The starting design is a 66-residue minibinder that lays two helices against a retrotransposon gag domain-containing protein from Paspalum notatum var. saurae. All structures and binding outcomes here are computed, not measured.

Target sequence: MKMKKKEFLSLKQGSMSVTEYRDKFLQLARYATAEVAEDWEKQEYFLEGLNDELQYYFHQLVDRALFTERKCQDIEERKRKG

Starting binder: PSEEDELIIRRMKASVRIMKENGVSDDDIEVLVEFALPVVYPGYPEDPKDHERRERLKEEILEALQ

In silico complex, binder last:
């Protein structure tokens, strides 16, 4: 239990494919339920471990999809008050 | 389907096309989209329509990858 949570918290994509990384991330996430209790927490941990190029594409993917509807929310605001 | 949903799908398809052109694999794109769905449609489980919207968006993107 404790070793698997430490493994989760240090998990990085590294040389893995993103599918290998996702599978391992999801496998280990069950041992860190307090840290990833909500979907947005899980996504933040997943994103933090992605290689930089894929992090860039993920942000582009989301930002472009929601850009016009989220303009007044401003991307610099990190609050969850929606 | 709403006009906003169609616009979201269209925008995401455009982003996917750019990723493919830059050499991102279809498998990588699929995973990125999978993790983006709750950000784009954050209302599940409180709003069951967001589950349907996520599934439709995922379907449309998977078809575009074909």
């Amino acid at each position: 239990m404790k070793m698997k949570k430490k493994e989760f918290l240090s998990l990085k994509q590294g040389s893995m494919s993103v599918t290998e990384y996702r599978d391992k991330f999801l496998q280990l996430a069950r041992y860190a339920t307090a840290e990833v209790a909500e979907d947005w927490e899980k996504q933040e941990y997943f994103l933090e471990g992605l290689n930089d190029e894929l992090q860039y594409y993920f942000h582009q993917l989301v930002d472009r999809a929601l850009f016009t509807e989220r303009k007044c929310q401003d991307i610099e605001e990190r609050k969850r008050k929606g | 389907p709403s006009e906003e949903d169609e616009l979201i799908i269209r925008r995401m398809k455009a982003s996917v096309r750019i990723m493919k052109e830059n050499g991102v694999s279809d498998d990588d794109i699929e995973v990125l989209v999978e993790f983006a769905l709750p950000v784009v449609y954050p209302g599940y489980p409180e709003d069951p329509k967001d589950h349907e919207r996520r599934e439709r968006l995922k379907e449309e993107i998977l078809e575009a990858l074909q």

On the binder's first helix, I8, R11, M12, S15 and M19 line the target's Y57, L61, R64 and A65. Binder N22 hydrogen-bonds to that tyrosine, and V24, in the connecting loop, leans on it. On the second helix, L32 and A36 meet target F58, F35 rests against target R22, F25 and F46, and E34 forms a salt bridge with target R22. Each step mutates the template, the best binder so far.

Does M19K+V24R help predicted binding, hurt it, or leave it alone?

Prediction: It hurts badly. In the template, binder M19 touches target Y57 and L61, and binder V24 also meets Y57. The variant has no reliable pose, so its contacts are unknown, but positive charges probably suit this hydrophobic patch poorly.

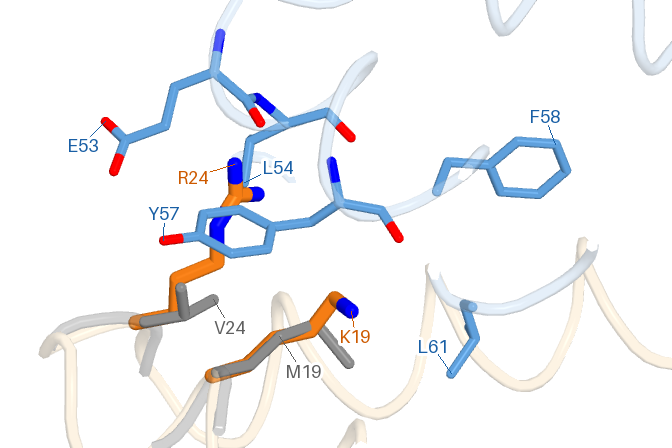
V24R and M19K laid onto the template's pose near target L54, Y57 and L61, with old side chains gray, new ones orange and target residues blue. Dashes in these pictures mark polar contacts in a single prediction; only those that persist from model to model count as bonds in the text.

Say we build in N22D+A36R. Gain, loss, or no real change in predicted binding?

Prediction: A large loss. Binder D22 keeps the hydrogen bond to target Y57. Where alanine touched only target F58, R36 also reaches target Q43, L61 and V62, while binder P38 and V39 lose contacts. The long arginine may wedge the second helix away.

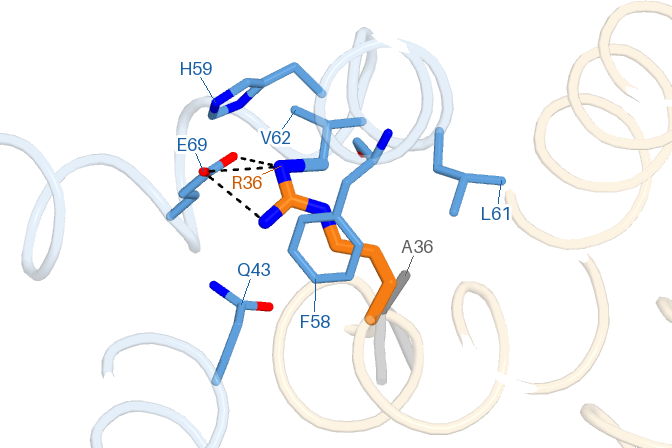
A36R among target Q43, F58, L61 and V62.

Is modelled binding lower or higher after I8S+L32Y?

Prediction: Much lower. Binder I8 and L32 sit on target A65 and F58 respectively, but the variant cannot be placed with confidence. Serine gives up hydrophobic surface and tyrosine adds bulk, so either could be responsible.

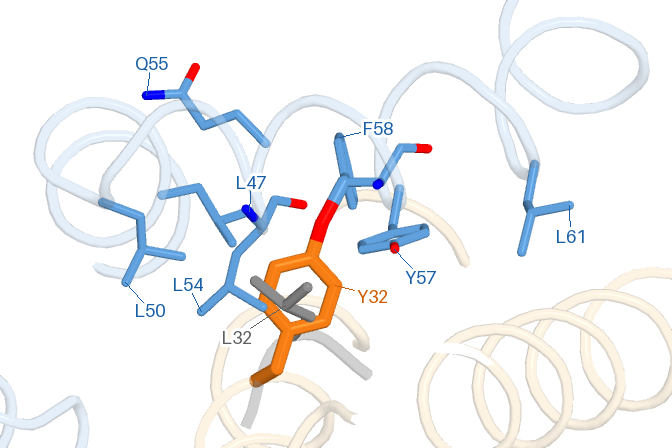
L32Y near target L54, Y57 and F58.

How does expected binding shift, if at all, with P1S+V24L?

Prediction: Sharply upward, and this becomes the template. Binder position 1 has no lasting target contact either way. In the loop, L24 keeps valine's contact with target Y57 and extends to target L54. Binder D28 and L32 also gain L54, and L32 gains Y57. Leucine's extra reach plausibly knits a hydrophobic cluster together.

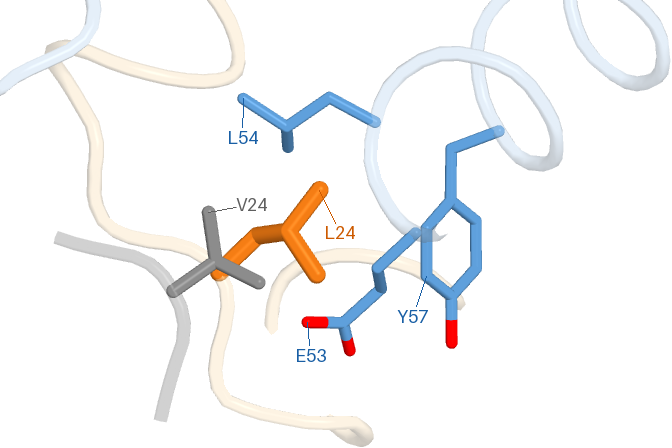
V24L beside target E53, L54 and Y57.

Rate S15L+F35R for predicted binding: helps, hurts, or neutral?

Prediction: It hurts a great deal. Binder S15 only grazes the target, whereas L15 lies against its Q60, L61 and R64. Binder R35 hydrogen-bonds to target Q43 and meets F58, but loses phenylalanine's contacts with target R22 and F25. A positive charge near that target arginine may be unwelcome.

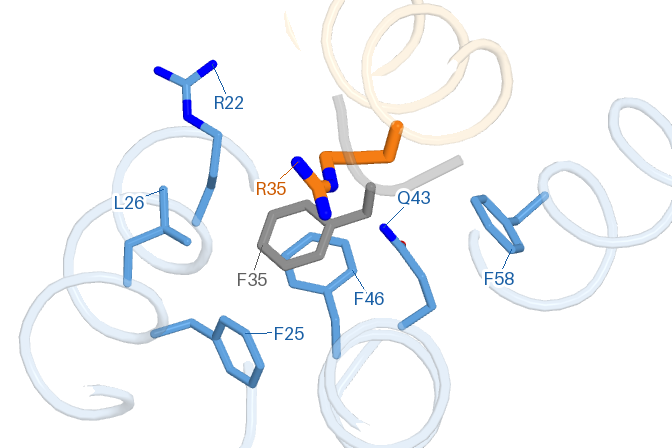
F35R with target R22, F25, Q43 and F46.

Suppose we introduce I8V+R11Y. Is that a modelled gain, a loss, or no real change?

Prediction: A loss. Binder position 8 trades target A65 for T68. Binder Y11 still touches target R64 and T68, but lacks arginine's hydrogen bonds to the backbone of target A65 and F67, which may loosen the first helix's hold.

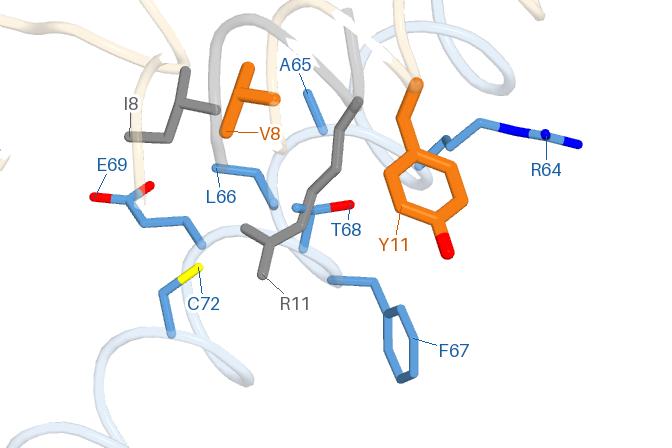
R11Y and I8V near target R64, A65, F67 and T68.

After N22V+E34L, is predicted binding lower or higher?

Prediction: Lower. Binder V22 touches target Y57 but cannot hydrogen-bond to it as asparagine does. Binder L34 gives up the salt bridge to target R22 and finds no steady replacement. Either missing polar link could explain the drop.

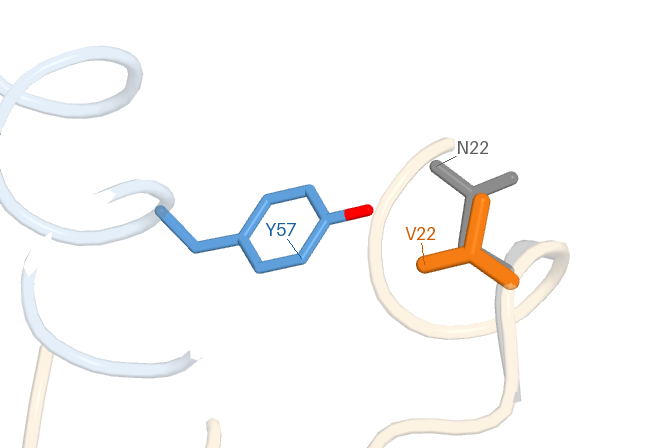
N22V next to target Y57.

Which way, if any, does A14E+F35E move computed binding?

Prediction: Upward, so both mutations carry forward. Binder position 14 stays clear of the target. Binder E35 leaves target R22 and F25, keeps F46, meets F58, and hydrogen-bonds to target Q43 through both side chain and backbone. Glutamate seems to suit this mixed site, offering a polar tip to the glutamine and a carbon stem to the rings.

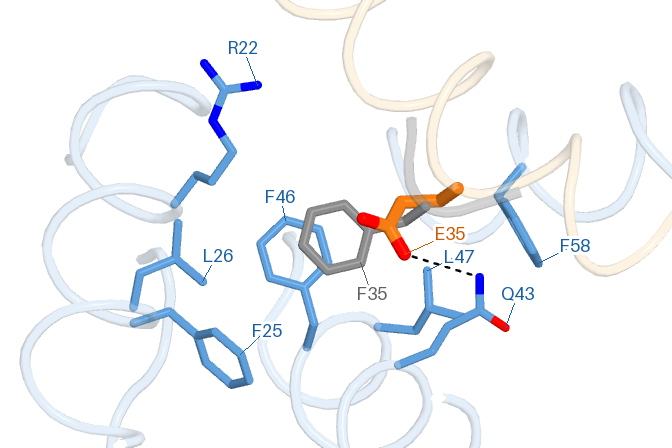
F35E among target Q43, F46 and F58.

Is R11G+D27K predicted to help, hurt, or be neutral?

Prediction: It hurts severely. Binder R11 rests on target R64 and A65 and bonds to the latter's backbone, while glycine hardly reaches R64 and may destabilize the helix. Binder K27 retains little of aspartate's contact with target T19. Binder E35 also loses its side-chain bond to target Q43.

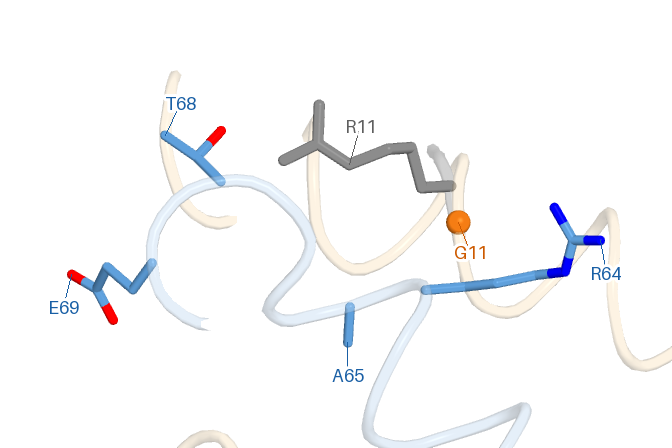
R11G near target R64, A65 and T68.

Say we make I18T+V33T. Gain, loss, or no real change in expected binding?

Prediction: No real change, and the template stays. Binder I18 only brushes target R64, a contact threonine drops, and binder position 33 skims target L61 either way. Both seem peripheral enough to accept a small polar residue.

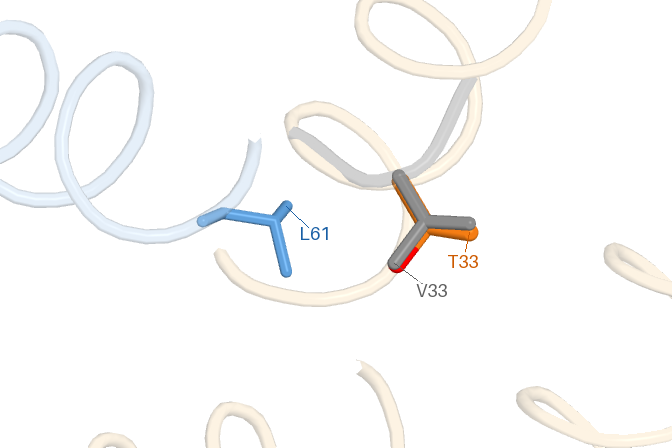
V33T beside target L61.

Does R11P+L32F leave modelled binding lower or higher?

Prediction: Far lower. Binder P11 keeps target R64 but loses the bond to target A65, and proline tends to disrupt helices. Binder F32 gives up leucine's contact with target Y57 and reaches target V18, F46 and L50, while binder D27, D28 and V31 lose earlier partners. The ring may be displacing its neighbours.

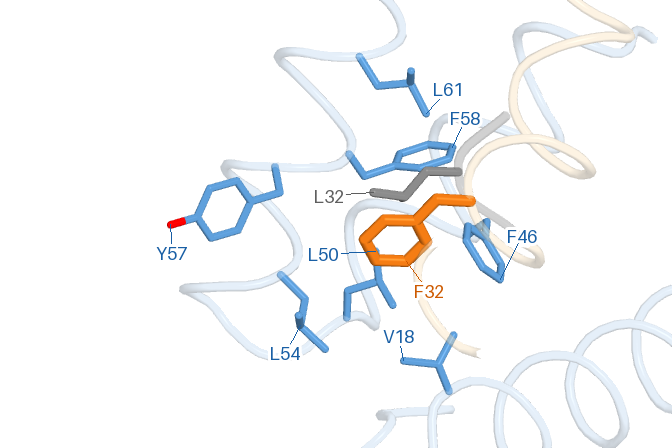
L32F among target V18, F46, L50, L54 and F58.

What shift in predicted binding, if any, comes with L24V+E35L?

Prediction: A steep fall. Binder V24 holds target Y57 but no longer reaches target L54. Binder L35 keeps the backbone bond to target Q43 and the packing against target F46 and F58, but loses the side-chain bond. Both losses plausibly contribute.

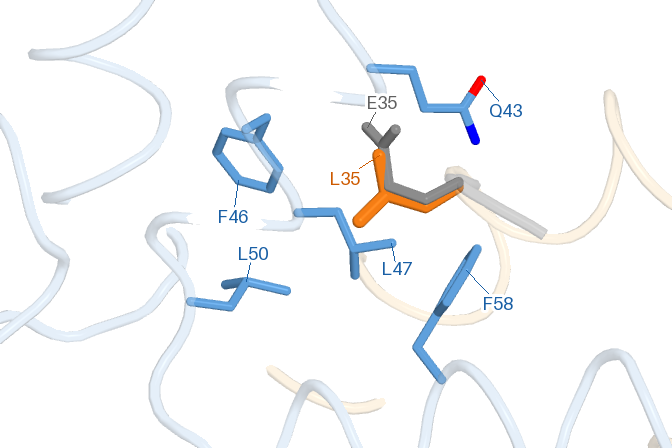
E35L with target Q43, F46 and F58.

How does S15E+N22D rate in the model: helpful, harmful, or neutral?

Prediction: Neutral, so it is not kept. Binder E15 turns serine's glancing contact into packing on target L61 and a salt bridge with target R64, while binder D22 still bonds to target Y57. Binder E34 loses its bridge to target R22, perhaps cancelling the benefit. Since N22D is tolerated here, A36R looks the likelier cause of the loss in their shared step.

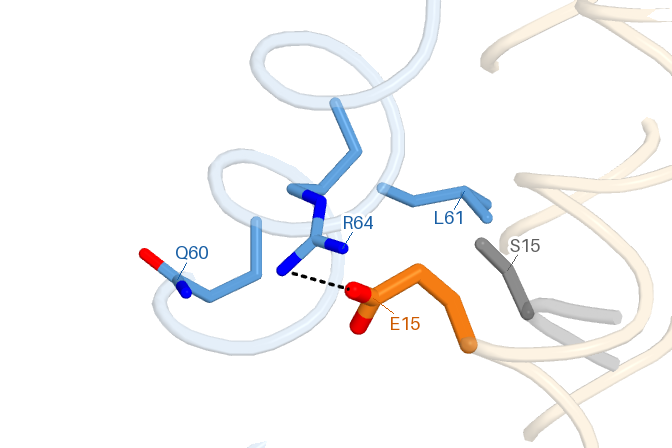
S15E near target Q60, L61 and R64.

Suppose the binder carries R11E+P38K. Gain, loss, or no real change in predicted binding?

Prediction: A gain, giving a new template. Binder E11 exchanges arginine's bond to target A65 for a salt bridge with target R64, and binder E4, L7 and I8 pick up contacts around target T68 and C72. Binder K38 just grazes target Q43, where proline had no steady contact. Charge pairing at position 11 is the likelier explanation, though this step does not isolate it.

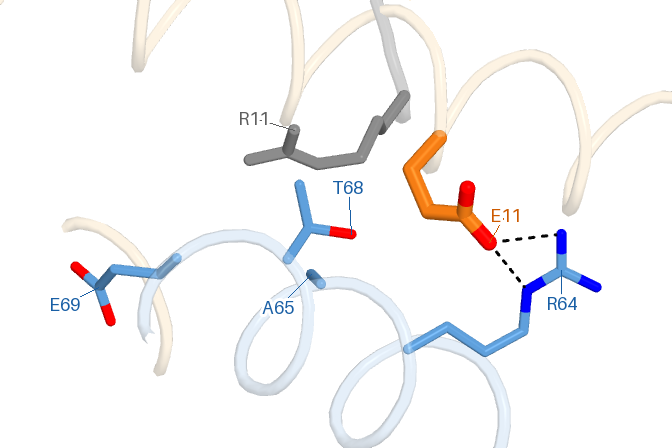
R11E with target R64, A65, T68 and E69.

Is expected binding lower or higher with V31I+E35L?

Prediction: Lower. Binder I31 adds target R22 to valine's contacts with target V18 and F46, and binder K38 gains a salt bridge to target D39. Yet binder L35 loses target L47 and the side-chain bond to target Q43. That bond is missing in both E35L variants, which suggests it matters.

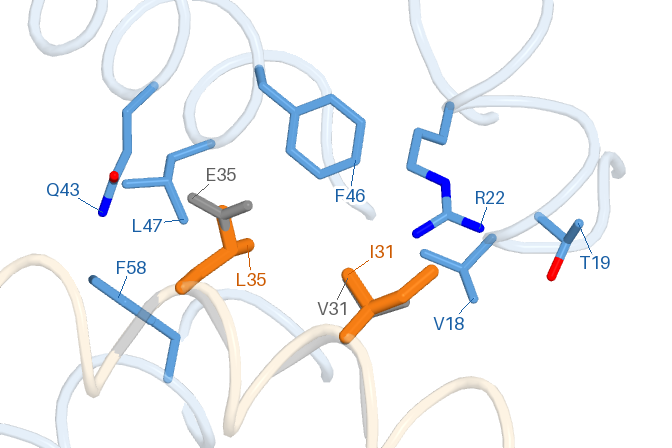
E35L and V31I near target V18, R22, Q43 and F46.

Rate E4T+E14V: does it help, hurt, or do neither in the model?

Prediction: Neither, and the template stands. Binder T4 removes a negative charge near target E69 and still touches target C72, while binder position 14 skims target R64 either way. The contacts do not explain why easing the repulsion brings no benefit.

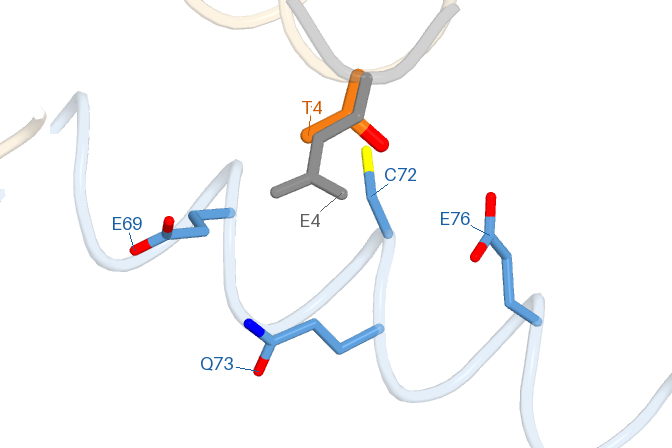
E4T beside target E69 and C72.

Say we engineer in E3T+L32W. Gain, loss, or no real change in modelled binding?

Prediction: A large loss. Binder T3 gains a contact with target C72 that glutamate lacks. Binder W32 touches the same target L54, Y57 and F58 as leucine, so its partners alone do not explain the result. Binder I8, M12 and N22 lose packing, hinting that the large ring nudges the binder out of position.

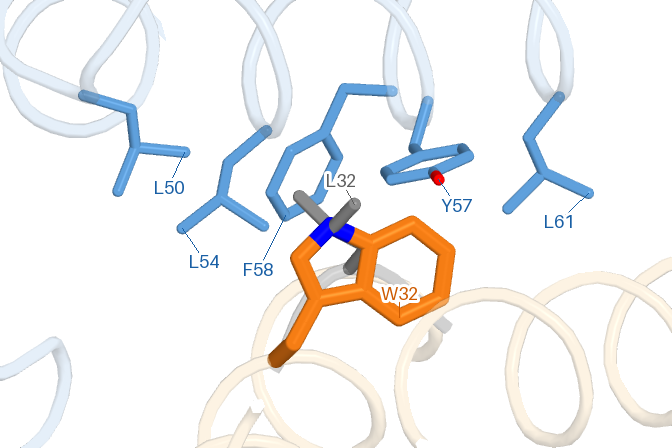
L32W among target L54, Y57 and F58.

The best design overall is P1S+R11E+A14E+V24L+F35E+P38K, which has a confidently modelled interface and is predicted to bind far better than the start.

Final binder: SSEEDELIIREMKESVRIMKENGLSDDDIEVLVEEALKVVYPGYPEDPKDHERRERLKEEILEALQ

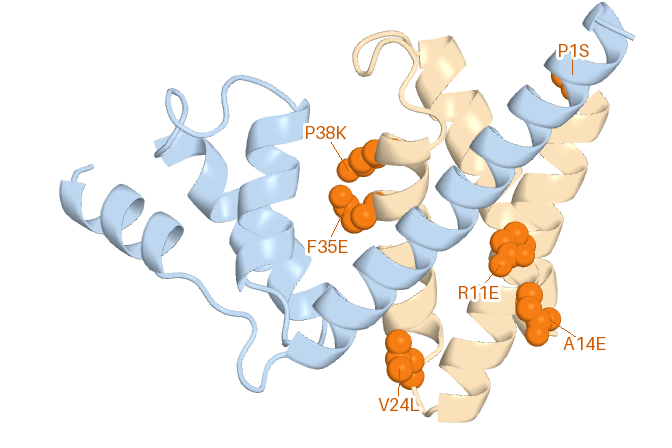
The whole final complex, with the target pale blue, the binder pale orange and side chains that differ from the start as orange spheres.

The predictions favor a binder that covers target L54, Y57 and F58 with well-fitted aliphatic side chains: leucine at binder positions 24 and 32, supported by M19. Around that core they favor matched polar partners, with binder E35 bonding to target Q43, binder E11 pairing with target R64, and asparagine or aspartate at binder position 22 bonding to target Y57. The bridge from binder E34 to target R22 looks useful, though one variant loses it without a net cost.

They disfavor binders with aromatic rings at 32, positive charges at 19 and 24, arginine at 35 or 36, leucine in place of E35, and glycine, proline or tyrosine at 11. Because the mutations come in pairs, these preferences are inferences, firmest where a pattern recurs, as it does at position 32.